Interviewer: What is the target?

Designer: A polyhydroxyalkanoic acid system protein from an unclassified Acidobacteriota bacterium, or possibly one domain of it. The binder is a 67-residue minibinder.

Interviewer: The target sequence is: MSDLVFEIPTARPLPELRAALEEAMARHLPGGLFVRRWQEDVLHLSGPGAVGTVHLADGKLIGRAELSLPASMMRGLIEEKVAAALRQAAG

The starting binder is: MSPELLKKFEEYKFAKFLMQIADEDGSVSDERRRAAREAYRVMKKRFIRAMRKHGTLLALFANYLNQ

Where is the site?

Designer: It spans the target's helical stretch from Pro70 to Lys81 and loop residues including Pro30, Leu33, Phe34 and Pro48. The structures are modelled, so every effect on binding is a prediction, not a measurement.

Interviewer: Each variant changes the best binder so far, the parent sequence. Is Leu18→Thr harmful or helpful?

Designer: Harmful, the prediction says. Leu18, on the binder's first helix, nestles among target Leu33, Met74, Leu77 and Ile78. Threonine keeps only Met74, and binder Ala22 loses target Leu77. A short, polar side chain probably underfills this greasy patch.

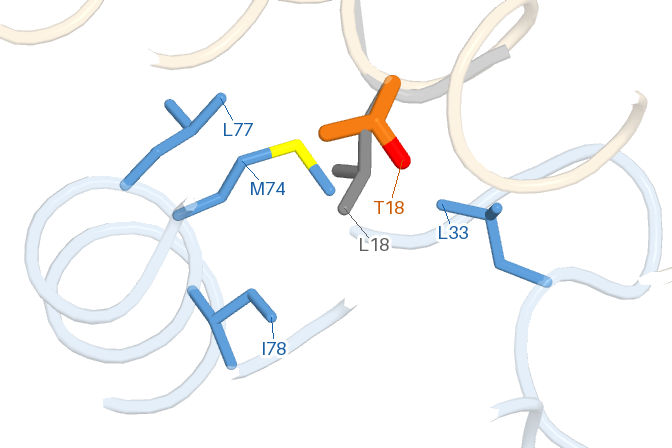
Leu18→Thr beside target Leu33, Met74, Leu77 and Ile78, with the old side chain gray, the new one orange and target residues blue. Only one of the repeated predictions is pictured each time, with dashes for its possible hydrogen bonds; the text follows the consensus of the predictions, so the two can differ.

Interviewer: Does Phe14→Leu impair binding?

Designer: Yes, predicted binding is severely impaired. The first-helix ring lies against target Leu33, Phe34, Pro48, Pro70, Ala71 and Met74. Leucine gives up Leu33, Ala71 and Met74, and binder Leu18 loses part of its footing, although binder Ile21 reaches target Lys81. Hydrophobicity alone seems insufficient here.

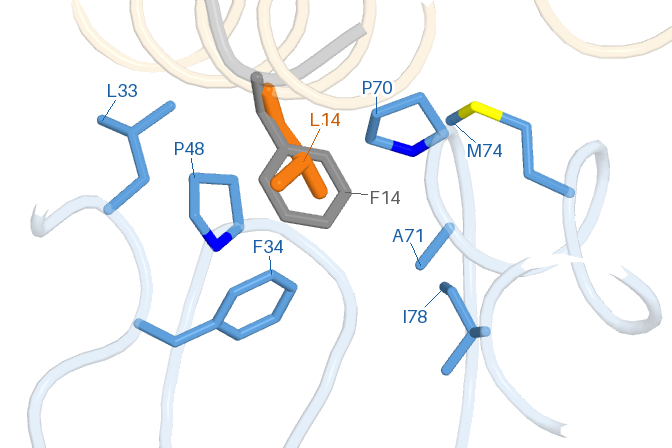
Phe14→Leu with target Leu33, Phe34, Pro48, Pro70, Ala71 and Met74.

Interviewer: Does the Phe14→Tyr + Ala39→Val variant lose affinity?

Designer: Yes, a large loss is predicted, with no reliable placement of the binder. Tyrosine adds a hydroxyl in a nonpolar pocket, while valine adds bulk where Ala39, on the second helix, meets target Met73 and Met74. Either could be responsible.

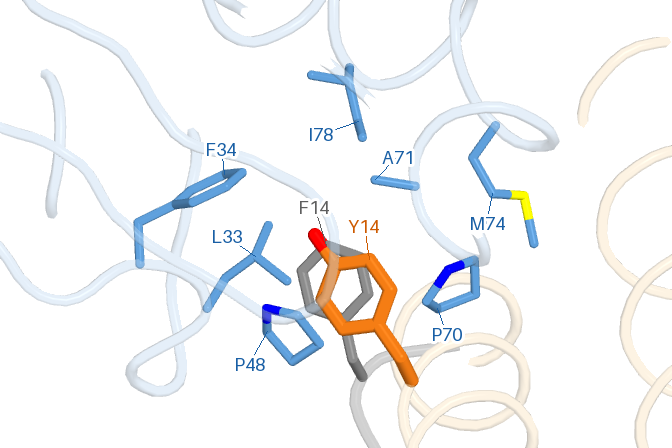
Phe14→Tyr among target Leu33, Phe34, Pro48, Pro70 and Met74.

Interviewer: Would you expect Ala22→Thr + Arg46→Gln to help the binder engage?

Designer: No, it should greatly hinder engagement, and the docking becomes uncertain. First-helix Ala22 rests against target Leu77, while second-helix Arg46 only grazes target Leu69. Threonine may crowd the former and glutamine removes a charge, but their effects can't be separated.

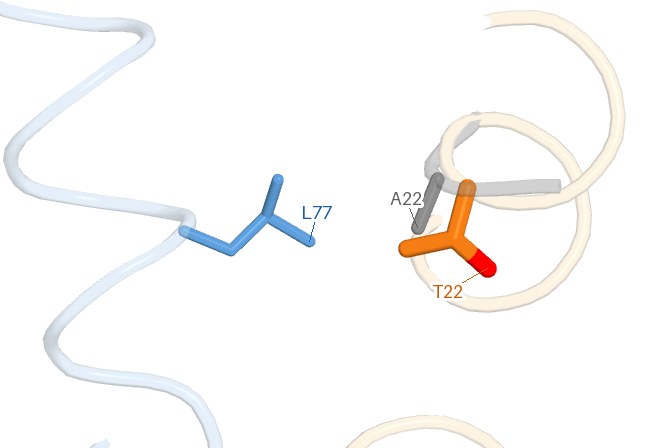
Ala22→Thr next to target Leu77.

Interviewer: Does Phe17→Gln + Ile21→Phe weaken or strengthen binding?

Designer: Weakens, in the model. Phe17, on the first helix, covers target Pro30, Gly31 and Leu33, whereas glutamine just brushes Gly31 and Leu33. One turn along, phenylalanine keeps Ile21's contact with Pro30. Binder Arg32 gains packing against target Leu77 and Glu80, evidently too little to compensate.

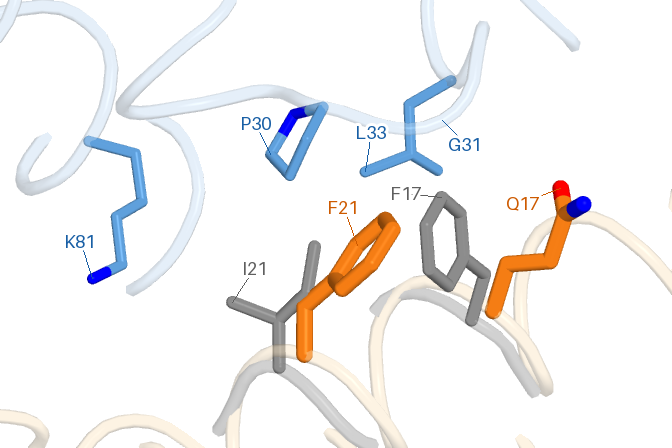
Phe17→Gln + Ile21→Phe near target Pro30, Gly31, Leu33 and Lys81.

Interviewer: Would Asp25→Lys + Arg46→Gln likely compromise the binder's hold?

Designer: Yes, likely severely, and no dependable complex emerges. Asp25, in the loop between the binder's helices, forms a salt bridge with target Lys81, despite lying near the like-charged Glu80. Lysine could repel Lys81, but Arg46→Gln is present again and may contribute.

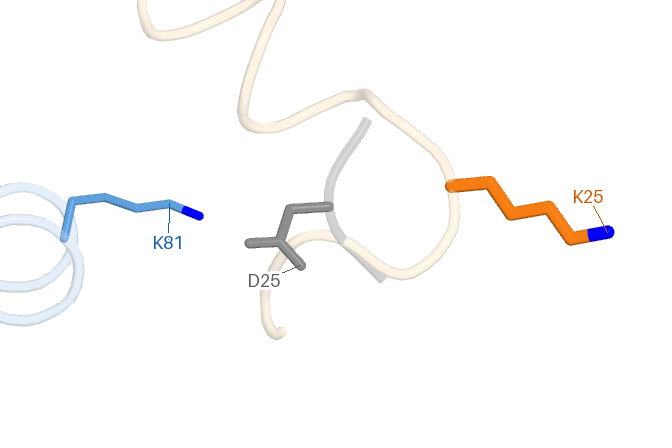
Asp25→Lys near target Lys81, with the variant laid onto the parent's pose.

Interviewer: Is Phe14→Asn + Ala39→Gln harmful or helpful?

Designer: Very harmful, apparently, as the model finds no convincing fit. Asparagine replaces the pocket-filling ring with a small amide, and glutamine puts a longer polar chain against target Met73 and Met74. Both plausibly mismatch these nonpolar surfaces.

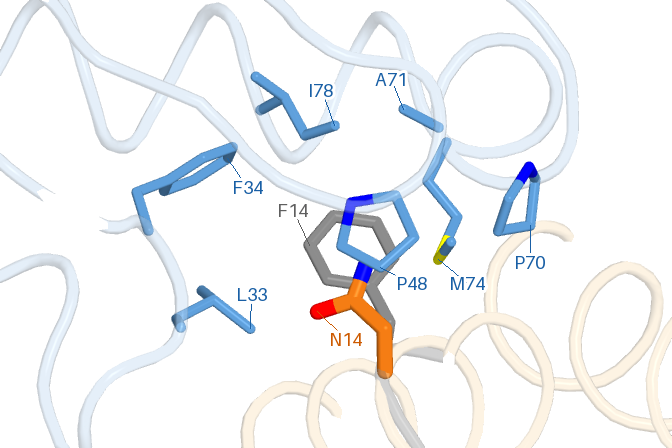
Phe14→Asn, laid onto the parent's pose, among target Leu33, Phe34, Pro48, Pro70 and Met74.

Interviewer: Does Phe17→Leu + Ile21→Tyr impair binding?

Designer: Yes, modelled binding is impaired. Leucine retains target Leu33 but loses Pro30 and Gly31, while tyrosine keeps isoleucine's Pro30 contact. Both changes at position 21 introduce a ring, which may suit it poorly, but neither comes alone.

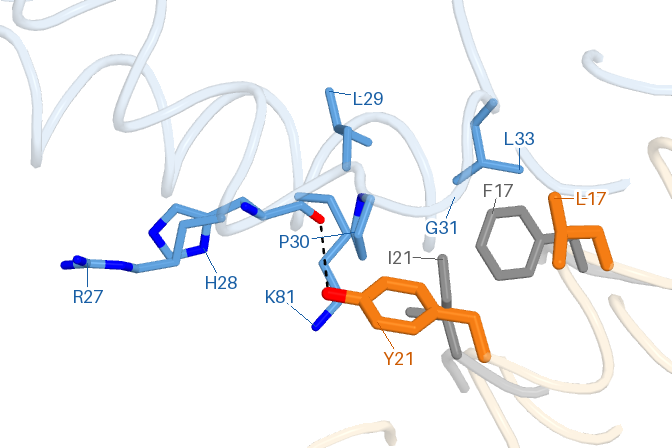
Phe17→Leu + Ile21→Tyr beside target Pro30, Gly31, Leu33 and Lys81.

Interviewer: Does the Met43→Ile variant lose affinity?

Designer: Yes, predicted affinity falls sharply. Met43, on the second helix, touches target Pro70. Isoleucine keeps that and adds Met73, yet binder Phe14 and Ala36 both lose target Met74. Branching close to the backbone may disturb how the helices sit.

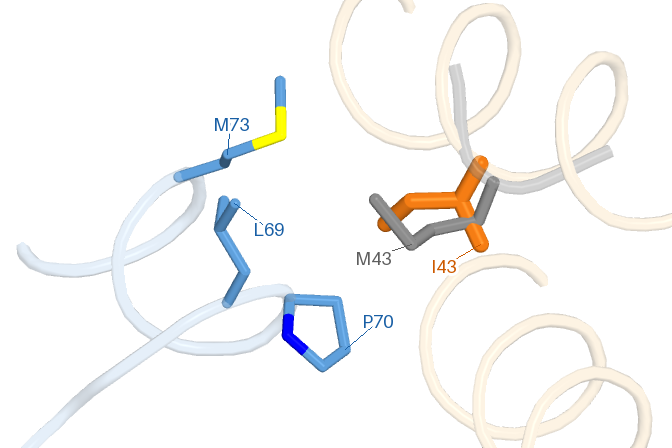
Met43→Ile with target Leu69, Pro70 and Met73.

Interviewer: Would you expect Arg32→Thr to help engagement?

Designer: No, I'd expect it to hinder engagement. Second-helix Arg32 lies over target Gly76 and forms a salt bridge with Glu80. Threonine trades both for target Leu77, while binder Val28 loses Leu77 and Ala36 loses target Met74. A long, positive side chain probably matters here.

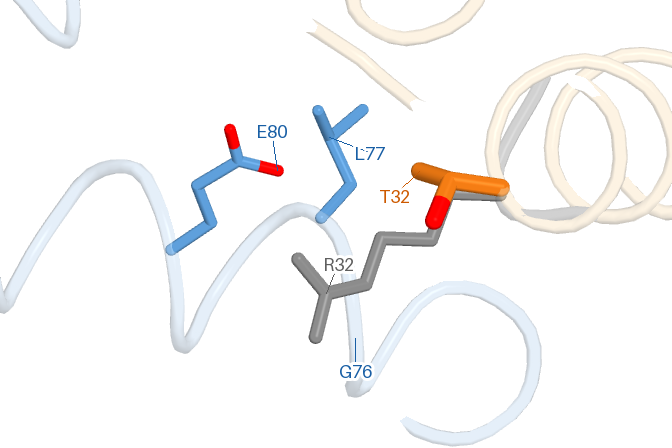
Arg32→Thr with target Gly76, Leu77 and Glu80.

Interviewer: Does Ala15→Leu weaken or strengthen binding?

Designer: Weakens, by prediction. First-helix Ala15 scarcely reaches target Met74. Leucine contacts both Pro70 and Met74, but neighbouring binder Phe14 loses those same residues. The new bulk seems to displace a more valuable side chain.

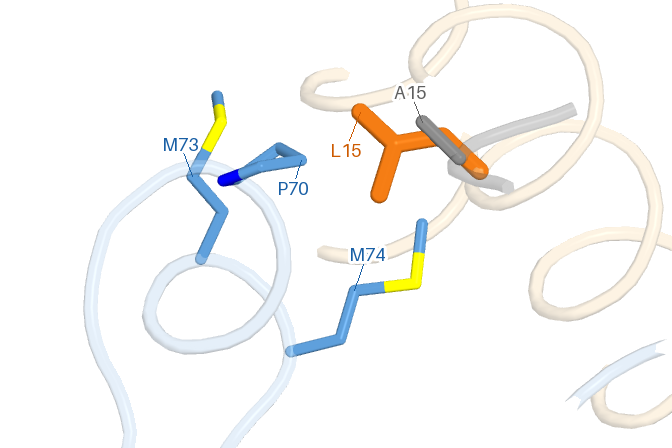
Ala15→Leu near target Pro70, Met73 and Met74.

Interviewer: Would Ala36→Tyr + Met43→Tyr likely compromise the hold?

Designer: Yes, a major loss is likely, with no trustworthy binding arrangement. Ala36, on the second helix, sits against target Met74, where a ring may not fit. The tyrosine replacing Met43 beside target Pro70 could also contribute.

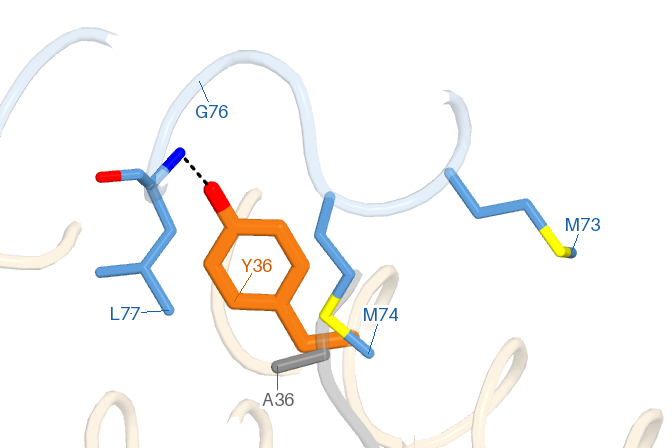
Ala36→Tyr near target Met73, Met74, Gly76 and Leu77.

Interviewer: Is Arg32→Lys harmful or helpful?

Designer: Helpful, according to the model. Lysine preserves the contact with target Gly76 and the Glu80 salt bridge, and adds Leu77. Binder Ile21 also reaches target Lys81. Unlike threonine, lysine seems to gain hydrophobic contact without sacrificing the charge pair. This variant becomes the parent sequence.

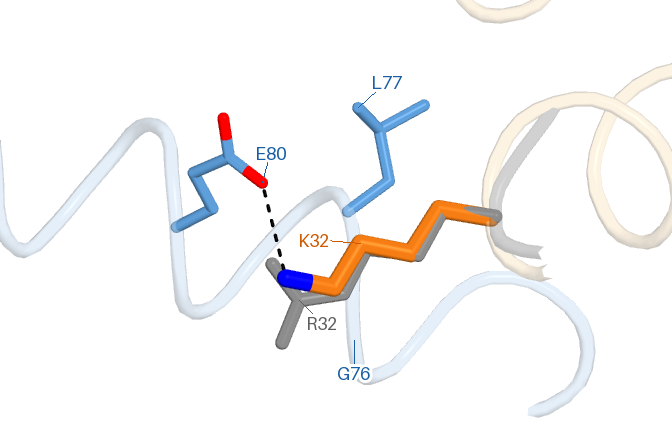
Arg32→Lys with target Gly76, Leu77 and Glu80.

Interviewer: Does Leu60→Ile impair binding?

Designer: No, predicted binding is left about intact. Neither side chain at this second-helix position makes a lasting target contact, which probably explains the tolerance. The parent keeps leucine.

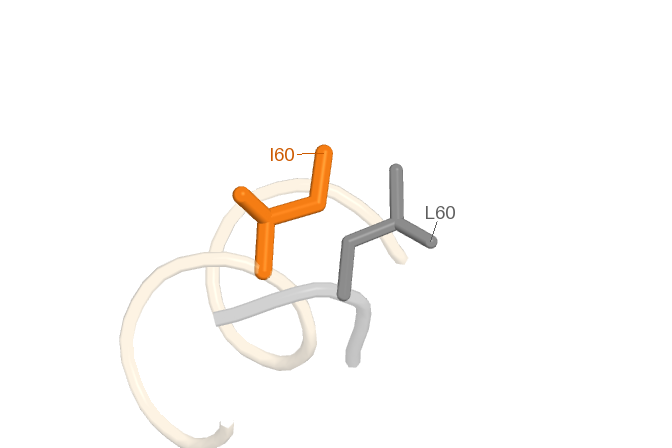
Leu60→Ile, with no target residue close enough to draw.

Interviewer: Does the Asp25→Gln + Val42→Met variant lose affinity?

Designer: Yes, the computed loss is large. Glutamine reduces the salt bridge with target Lys81 to a hydrogen bond, and binder Ile21 and Ala22 lose Lys81 and Leu77 respectively. On the second helix, methionine keeps valine's contact with target Met73, which binder Glu38 now touches too. The lost charge pair is a plausible cause, but isn't isolated.

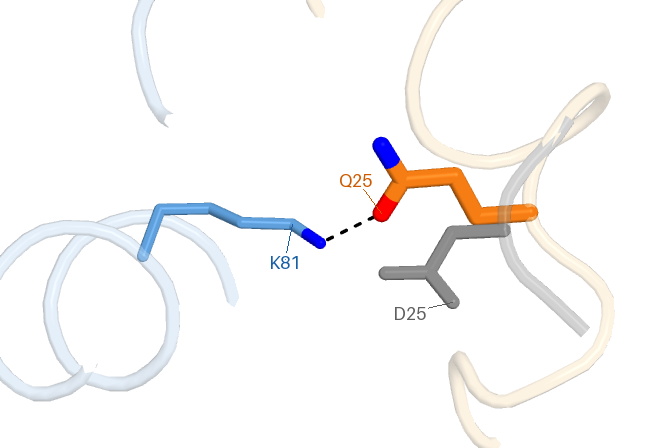
Asp25→Gln beside target Lys81.

Interviewer: Would you expect Leu6→Arg to help engagement?

Designer: No, modelled engagement seems essentially unaffected. Neither residue, early in the first helix, steadily contacts the target. Binder Ile21 loses target Lys81, apparently at little cost. The change isn't kept.

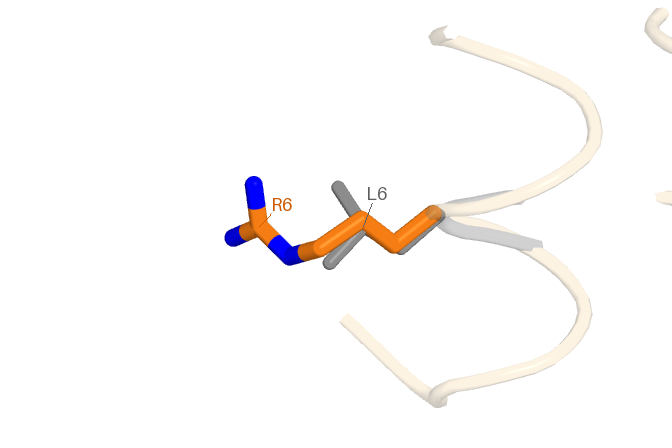
Leu6→Arg, with no target residue near enough to show.

Interviewer: Does Ala39→His weaken or strengthen binding?

Designer: Weakens it greatly in the prediction, leaving the binder without a credible position. Alanine fits against target Met73 and Met74, where a ring probably lacks room. Crowding would also fit the earlier variants with valine and glutamine here.

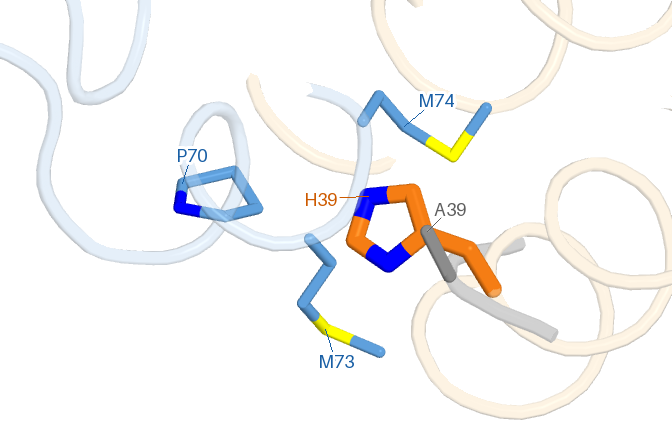
Ala39→His near target Pro70, Met73 and Met74.

Interviewer: Would Phe17→Thr + Met43→Phe likely compromise the hold?

Designer: Unlikely; the hold would probably tighten. Threonine keeps target Leu33 but loses Pro30 and Gly31, while Phe43 adds target Leu69 to Pro70. Binder Phe14 gains target Ile78, and binder Glu38 replaces Val42 against target Met73. The new ring may improve packing, though neither change can take sole credit. Since position 17 loses coverage here too, that alone may not explain the earlier setbacks. Both changes enter the parent sequence.

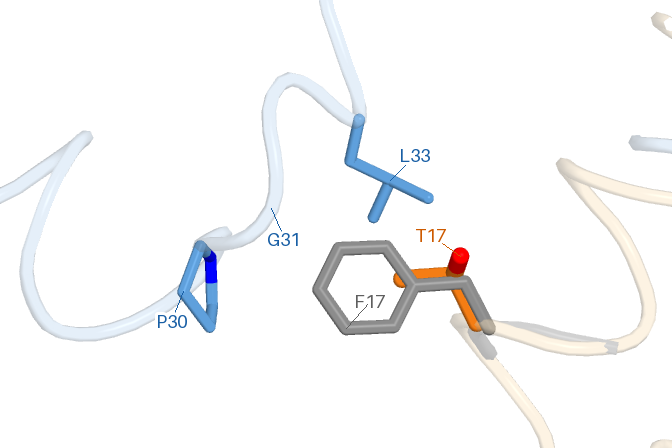
Phe17→Thr beside target Pro30, Gly31 and Leu33.

Interviewer: Is Phe14→Ile harmful or helpful?

Designer: Severely harmful, the model suggests, and the binder's placement becomes unreliable. The parent's ring spans the pocket from target Leu33 and Phe34 to Met74 and Ile78. Isoleucine, like leucine, probably can't fill that broad space.

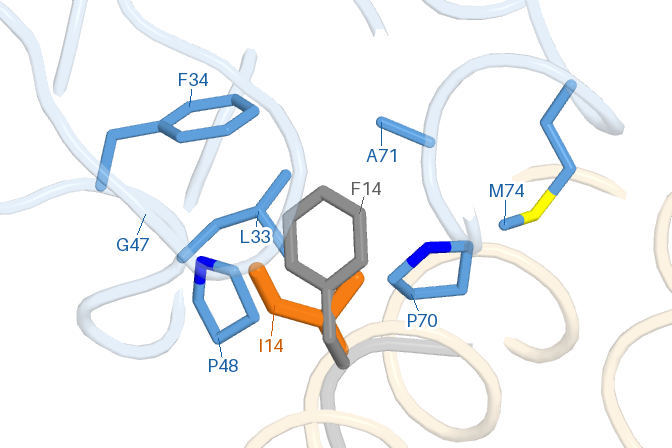
Phe14→Ile among target Leu33, Phe34, Pro48, Pro70, Ala71 and Met74.

Interviewer: Which design comes out best overall?

Designer: The one carrying Phe17→Thr + Arg32→Lys + Met43→Phe. It is predicted to bind better than the start, with a confidently modelled interface. Its sequence is: MSPELLKKFEEYKFAKTLMQIADEDGSVSDEKRRAAREAYRVFKKRFIRAMRKHGTLLALFANYLNQ

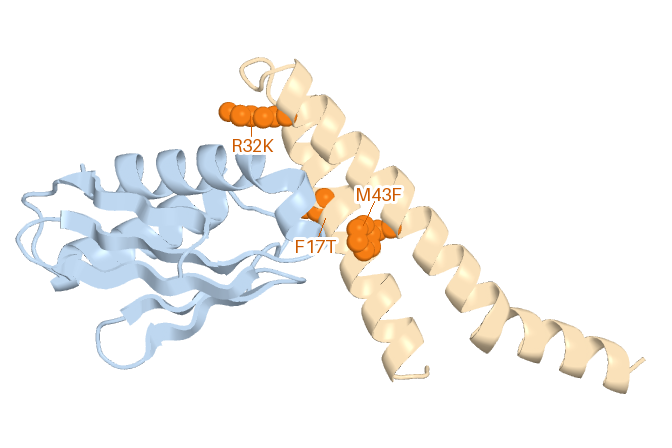
The whole final complex, with the target pale blue, the binder pale orange and side chains that differ from the start as orange spheres.

Interviewer: So what does this target want from a binder?

Designer: The predictions favor a hydrophobic centre, with binder Phe14 in the pocket around target Phe34, Pro48, Pro70 and Met74, and binder Leu18 against target Leu33, Met74, Leu77 and Ile78. Around it, they favor alanine at binder positions 15 and 39, and perhaps 22 and 36, which change only in pairs. At the edge, they favor binder Lys32 opposite target Glu80 and, less certainly, binder Asp25 opposite target Lys81. Binder Phe43, against target Leu69 and Pro70, is favored together with Thr17.

They argue against shrinking binder Phe14 or Leu18, crowding the alanines, placing isoleucine at 43 or giving up the salt bridges. An added contact seems worthwhile only when the central packing survives it.